User: The target is the copper chaperone PCu(A)C from Oceanospirillaceae, possibly just one domain: MKKLLIACSLFTSASLFACEDLHIVDPYARAMPPGQPNSAAFMTLSNHGKTDVAIVSAQSSVSEVTELHTHTEVDGVMQMRQIAQIDIPAETDVHLEPGGLHVMLIGLKTTLTEGEEIDLTLNLSDGTEKQLSIPVRQVMPMRSAEHGHGHSHSHKHSH
The starting design is an 88-residue minibinder: DLEDIAEEIEDYEIKKVKDGKIIFYNDDGNIAIFDPSYETSDGTKLYIGYLKDGDDIYEVYITIDKDGTFSIYIFDEDDNFVIYIERK

The predicted pose of the binder on its target:
Amino acid sequence: MKKLLIACSLFTSASLFACEDLHIVDPYARAMPPGQPNSAAFMTLSNHGKTDVAIVSAQSSVSEVTELHTHTEVDGVMQMRQIAQIDIPAETDVHLEPGGLHVMLIGLKTTLTEGEEIDLTLNLSDGTEKQLSIPVRQVMPMRSAEHGHGHSHSHKHSH
Amino acid sequence: DLEDIAEEIEDYEIKKVKDGKIIFYNDDGNIAIFDPSYETSDGTKLYIGYLKDGDDIYEVYITIDKDGTFSIYIFDEDDNFVIYIERK
């Protein structure tokens, strides 16, 4: 409701078309172990419109710098790479997910704690922006990879 | 397998190249490349990259403190923090 009050300027239907055509689905930021100066944000970008759109930049008040990243693989070695924009073709979904495209939050000014929300603004190629409040989600600690029977010695048996 | 990954990380050789990247390598070649990302005010440097184990992709954060100790944080594809390693 309060975000709709900010969009109460939405009596301007033309501006709403750009905002309504790109939907941000399940956005979140990663909670990080203490002492990590960076984090990342993930989401699904769903373009329901007939025009291609791109994210050309992003920012958040919780980080000094916010960058758009992808990964590449050369000769079996993966490498993270900063990119100028994330393209979202008309009538497609683009997934920002761990190990793929993502928004990197660099130089965190505060600890990102599960249960809190942070601001994230996505600037679009059509000159509009998406202002988000996204949850911080916990990074779950390890799960013990325990094999049934408890015969952990190795090699062999069994039993 | 996480246990195998942790053992391999302790065995990889490490080199720093001119553009500031860190490379883990062995006799077969380059295994993982880490990009510099940030430096804190106390001089800790952060590097980010990936480690691939078959079809599994792990996101890896490395911090190097002023004394040269590497702290290595590894996240699995479900965004779980699964491995922590220190080495020199």
């Amino acid at each position: 409701m309060k975000k709709l009050l900010i969009a109460c300027s939405l009596f301007t239907s033309a501006s709403l078309f750009a905002c309504e055509d790109l939907h941000i689905v399940d956005p979140y930021a990663r909670a990080m172990p203490p002492g990590q100066p960076n984090s990342a944000a993930f989401m699904t970008l769903s373009n329901h419109g007939k025009t291609d759109v791109a994210i050309v930049s992003a920012q958040s008040s919780v980080s000094e710098v916010t960058e758009l990243h992808t990964h590449t693989e050369v000769d079996g070695v993966m490498q993270m790479r900063q990119i100028a924009q994330i393209d979202i073709p008309a009538e497609t979904d683009v997934h920002l997910e761990p190990g793929g495209l993502h928004v990197m939050l660099i130089g965190l000014k505060t600890t990102l704690t599960e249960g809190e929300e942070i601001d994230l603004t996505l600037n679009l190629s059509d000159g509009t922006e998406k202002q988000l409040s996204i949850p911080v989600r916990q990074v779950m600690p390890m799960r013990s990879a325990e094999h049934g029977h408890g015969h952990s010695h190795s090699h062999k048996h069994s039993h | 397998d996480l246990e195998d990954i942790a053992e391999e990380i302790e065995d990889y050789e490490i080199k720093k190249v001119k553009d500031g990247k860190i490379i883990f390598y062995n006799d077969d070649g380059n295994i993982a490349i880490f990009d510099p990302s940030y430096e804190t005010s106390d001089g800790t440097k952060l590097y980010i990259g990936y480690l691939k184990d078959g079809d599994d992709i792990y996101e890896v954060y490395i911090t190097i403190d002023k004394d040269g100790t590497f702290s290595i944080y590894i996240f699995d594809e479900d965004d779980n923090f699964v491995i922590y390693i220190e080495r020199k």
How does it sit?

Model: It has no reliably modelled position on the target. All structures here are computed, as is every verdict on whether binding rises, falls or holds. Each round is compared with the reference, the best design so far.

User: What's the predicted effect of the binder replacements Y38→T/T40→M?

Model: Negative. Strand 3 loses an aromatic ring and gains a flexible methionine, but neither version docks convincingly, so contacts cannot explain the drop.

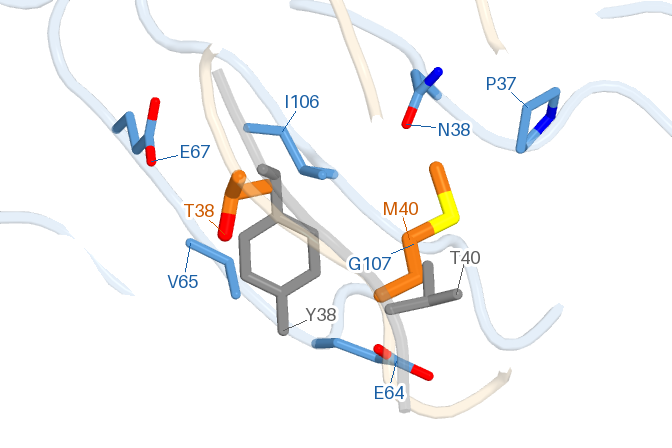
Y38→T/T40→M near target P37, E64 and I106, old binder overlaid on the new pose, with old side chains gray, new ones orange and target residues blue. Throughout, dashed lines are the polar contacts of just the one model drawn; the text follows the consensus of the predictions, so the two can differ.

User: Does K21→N/Y38→L weaken the interaction?

Model: Yes, in the prediction. Strand 2 loses a charge and strand 3's tyrosine becomes aliphatic, with the placement still uncertain.

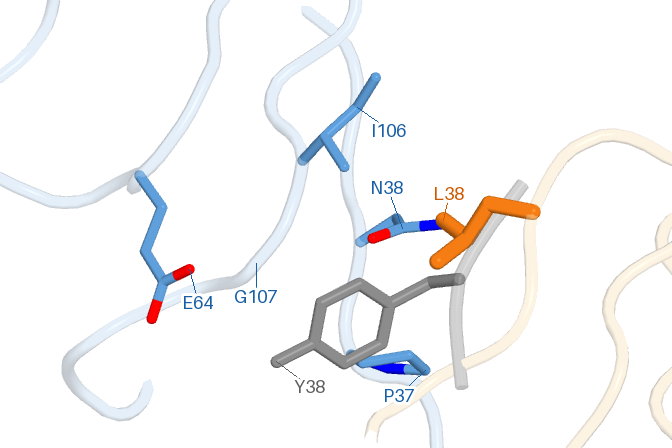
Y38→L near target P37, E64 and I106.

User: Is I31→Y/Y50→L a stronger binder than the reference?

Model: No, it is modelled as about equivalent. A ring arrives on strand 3 and another leaves strand 4. No clear pose emerges, and the starting design stays.

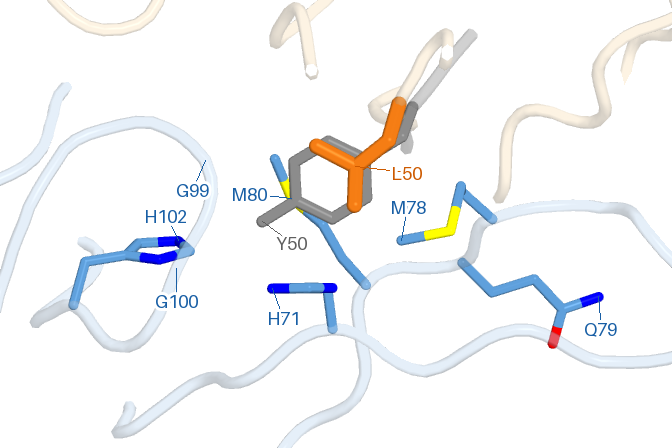
Y50→L near target H71, M78 and M80.

User: Summarise the consequence of I33→F/Y50→W/F75→L.

Model: Reduced predicted binding. Larger side chains on strands 3 and 4 and a smaller one on strand 6 leave the docking unresolved.

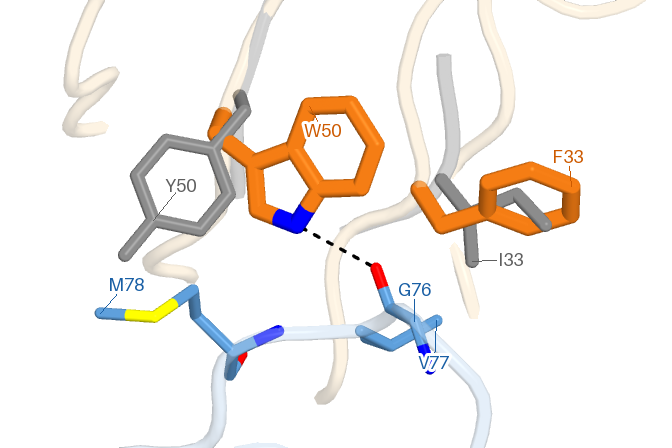
Y50→W/I33→F near target V77 and M78, old binder overlaid on the new pose.

User: What affinity change is expected for Y38→S/Y61→L/N80→V?

Model: A decrease. Strands 3 and 5 lose tyrosines and a loop turns more hydrophobic, with no trustworthy contacts to interpret.

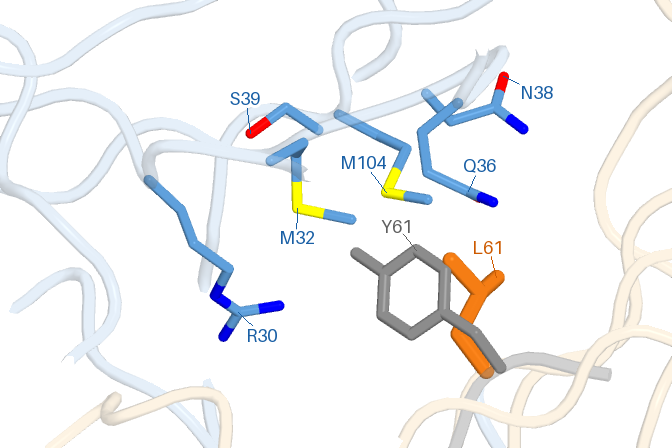
Y61→L near target R30, M32 and M104.

User: Tell me if K21→I/Y38→F compromises binding.

Model: Yes, according to the prediction, and the pose remains unsettled. Every Y38 replacement so far has fared worse, though never tested alone. The starting design remains the reference.

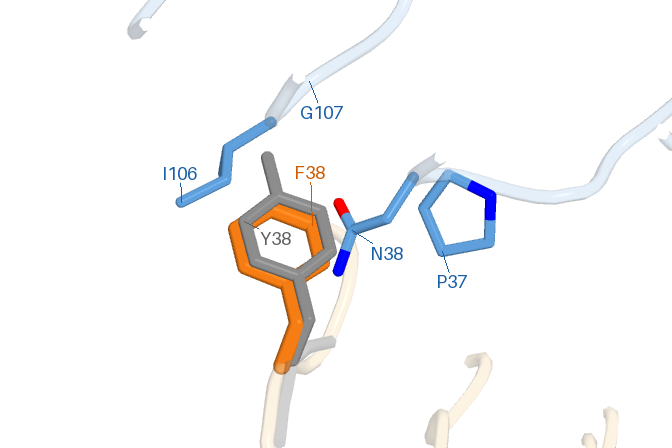
Y38→F near target P37 and I106, old binder overlaid on the new pose.

User: What's the predicted effect of I48→A/E59→D/E77→K?

Model: Strongly positive. A well-defined pose appears, and this becomes the reference. On strand 5, D59 forms a salt bridge with target R30 and a hydrogen bond to target H71. Strand 4's A48 grazes target M80 and M104, and loop residue K77 brushes target P98. The shorter acid may fit better and alanine may make room, but their contributions cannot be separated.

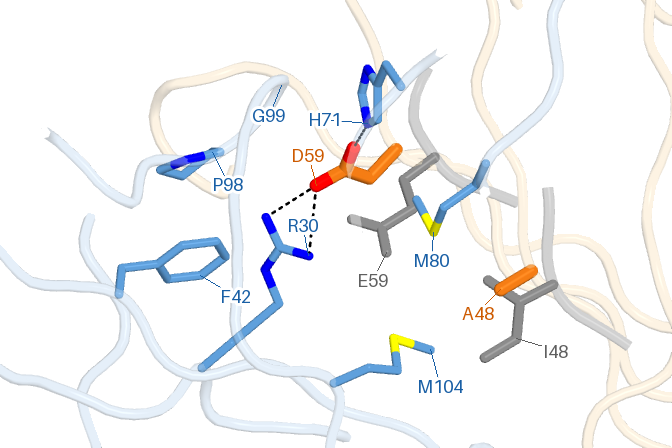
E59→D/I48→A near target R30, H71, M80 and M104.

User: Does D35→N/Y50→R/Y73→L weaken the interaction?

Model: Yes, greatly in the model, and the defined pose disappears. In the reference, D35 hydrogen-bonds to target Q79, and strand 6's Y73 rests on target P33 and Q36. Y50 lies against target H71, T72, M78 and Q79, hydrogen-bonding to T72's backbone. Charged arginine may be a poor substitute for that ring.

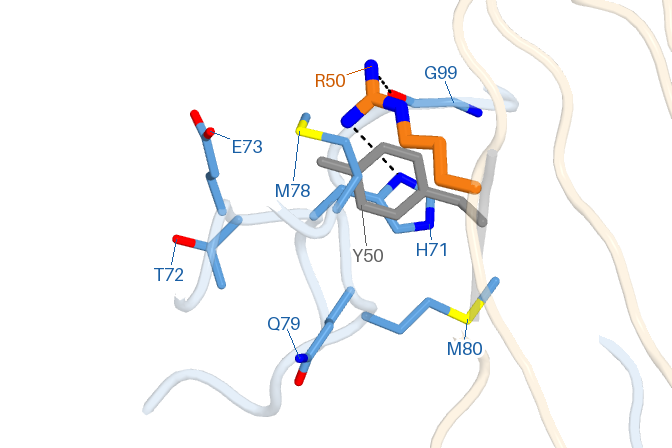
Y50→R near target H71, T72 and M78.

User: Is I33→P/Y50→F/Y73→S a stronger binder?

Model: No, it is predicted to be far weaker, with no dependable pose. I33 normally touches target V77 and Q79 and forms a backbone hydrogen bond with target M78. Proline lacks a backbone NH and probably disrupts this strand pairing. Y50's hydroxyl and Y73's ring also go.

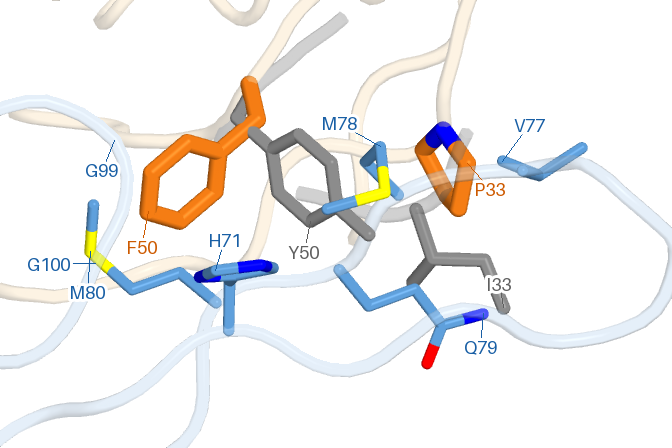
Y50→F/I33→P near target H71, V77 and M78.

User: Summarise the consequence of E10→T/Y38→H/I83→R.

Model: Reduced modelled binding. Y38 covers target E64, I106 and G107, whereas the smaller histidine keeps only I106. Faint target contacts from E10 in the helix and I83 on strand 7 vanish. The binder shifts, trading contacts elsewhere, so reduced coverage is only one possible cause.

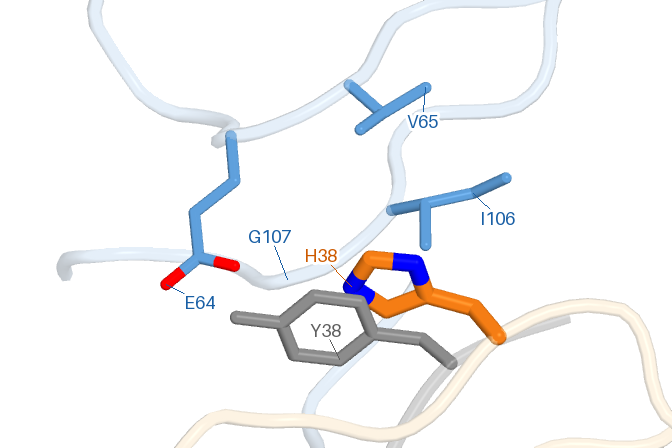
Y38→H near target E64, I106 and G107.

User: What affinity change is expected for E10→A/I33→P?

Model: A large decrease, with no reliable docking. E10 only skims target H149 and S152, so proline upsetting the pairing with target M78 is again the likelier cause.

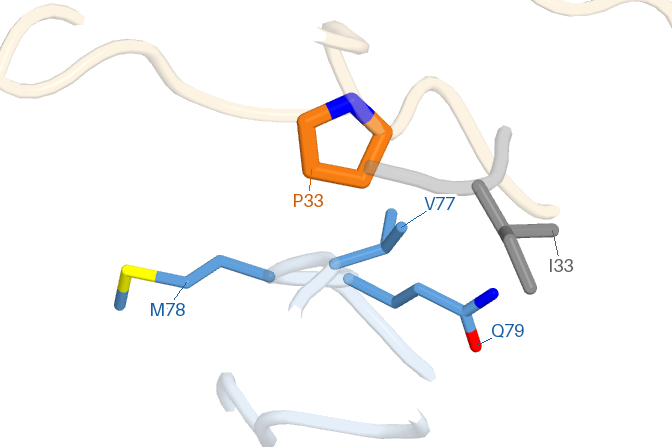
I33→P near target V77, M78 and Q79.

User: Tell me if E8→D/D35→F compromises binding.

Model: Yes, severely, as computed. Position 8 makes no lasting target contact either way. F35 leans on target Q79 but cannot reproduce aspartate's hydrogen bond. The binder shifts, and Y50 gains target M80 but loses T72. Position 35 seems to prefer a small polar group.

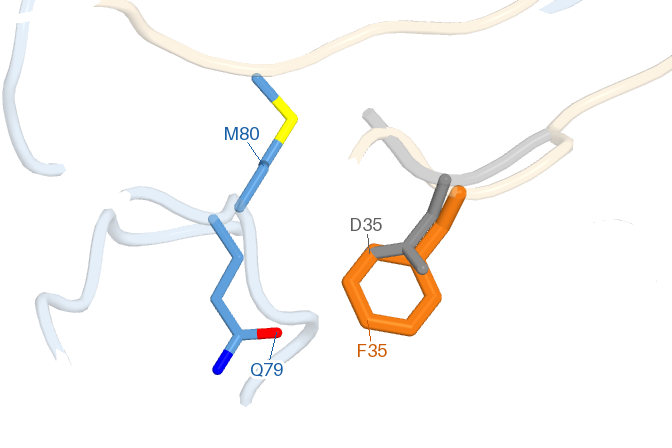
D35→F near target Q79 and M80.

User: What's the predicted effect of A32→S/I57→M/F75→A?

Model: Strongly negative, and the pose becomes uncertain. In the reference, A32 touches target M78, strand 5's I57 meets target G99, and F75 covers target R30 and M32. Removing that ring plausibly leaves a gap, though all three replacements could matter.

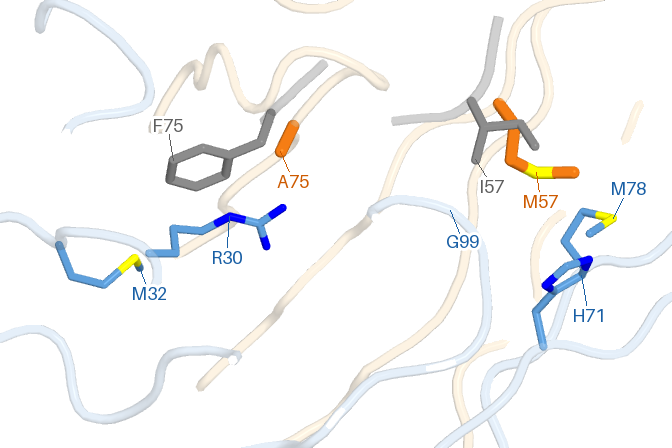
I57→M/F75→A near target R30, M32 and G99.

User: Does D79→E/N80→D weaken the interaction?

Model: No, it is predicted to be essentially unaffected, so the reference stays. Like D79, E79 hydrogen-bonds to target Y28, pairs with R30's charge and touches V139; it also reaches target R137. Position 80 still grazes target M140. This loop apparently accepts either acid at 79.

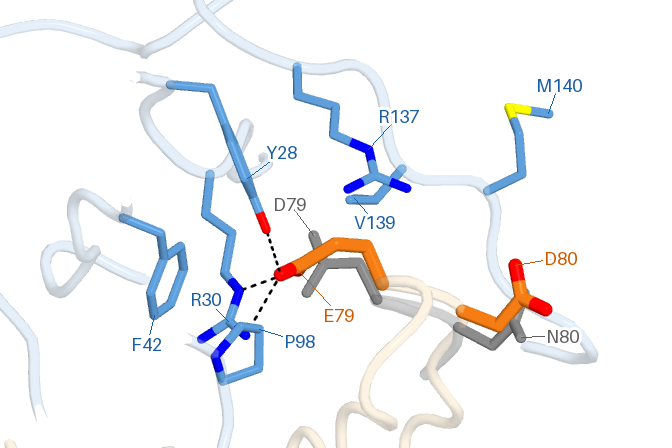
D79→E/N80→D near target Y28, R30 and R137.

User: Is E10→L/T63→S/Y84→D a stronger binder?

Model: No, far weaker in the prediction. L10 loses glutamate's faint contacts, S63 on strand 5 settles against target P37, and position 84 has no steady target contact before or after. The binder shifts, losing contacts with target V77, I106 and G99. The replaced residues' contacts don't explain so large a drop.

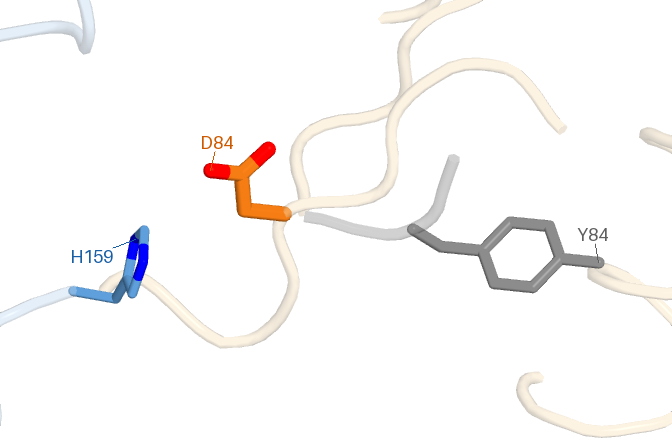
Y84→D near target H159, old binder overlaid on the new pose.

User: Summarise the consequence of S37→M/L46→S.

Model: Enhanced predicted binding, making this the reference. On strand 3, S37 touches only target I106, while the longer M37 also reaches target N38, H69 and M104. On strand 4, S46 keeps leucine's contact with target P37 and swaps packing against N38 for a hydrogen bond. Fuller hydrophobic packing and a polar match could both help.

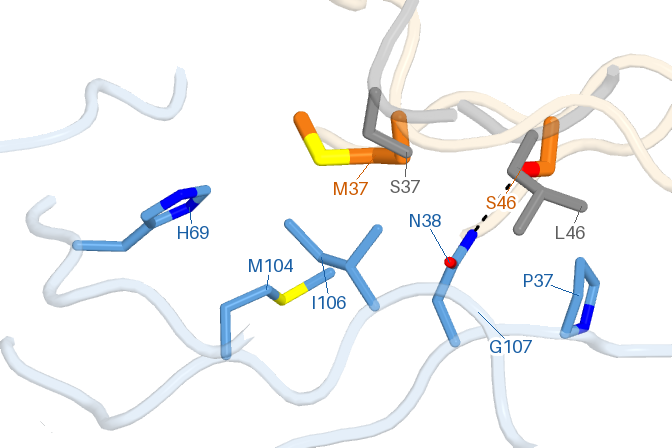
S37→M/L46→S near target P37, N38, H69, M104 and I106.

User: What affinity change is expected for T40→K/I64→V?

Model: An increase, so both are kept. K40 retains threonine's contact with target P37 and adds a hydrogen bond to target G35's backbone, perhaps thanks to its reach. Strand 5's position 64 has no steady target contact either way. The pose also shifts, with Y50 exchanging target T72 for T70, so the cause is uncertain.

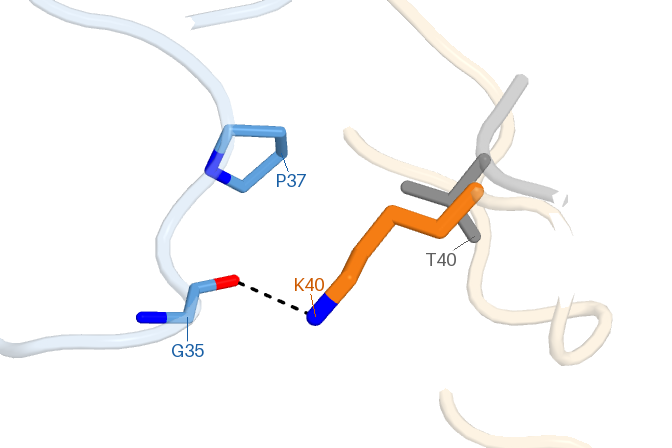
T40→K near target G35 and P37.

User: Which design is best overall?

Model: The one carrying S37→M/T40→K/L46→S/I48→A/E59→D/I64→V/E77→K, predicted to bind far better than the start, with a confidently modelled interface: DLEDIAEEIEDYEIKKVKDGKIIFYNDDGNIAIFDPMYEKSDGTKSYAGYLKDGDDIYDVYITVDKDGTFSIYIFDKDDNFVIYIERK

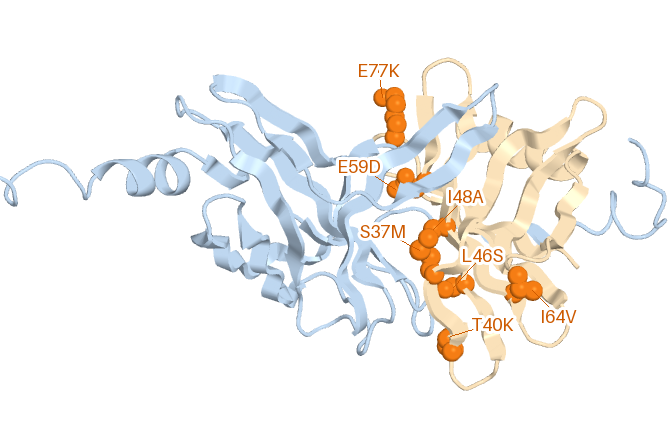
The final complex, target pale blue and binder pale orange, with side chains that differ from the start as orange spheres.

User: What does this target want from a binder?

Model: The predictions favor an intact strand whose backbone, at binder I31 and I33, pairs with target M78. They also favor acids at binder 59 and 79 around target R30, and a small polar group at 35 for target Q79.

Aromatic binder residues supply broad packing: Y50 against target H71, M78 and M80, Y38 against I106, Y73 against P33, and Y61 and F75 against M32. The preferred design also has a small residue at 48 by target M80, a long hydrophobic one at 37 by target M104 and I106, and hydrogen-bonding side chains at 40 and 46 for target G35 and N38.

The predictions argue against proline at binder 33, a bulky hydrophobe at 35, and stripping the interface's aromatic rings. Since replacements always came in groups, each single-position preference remains an inference.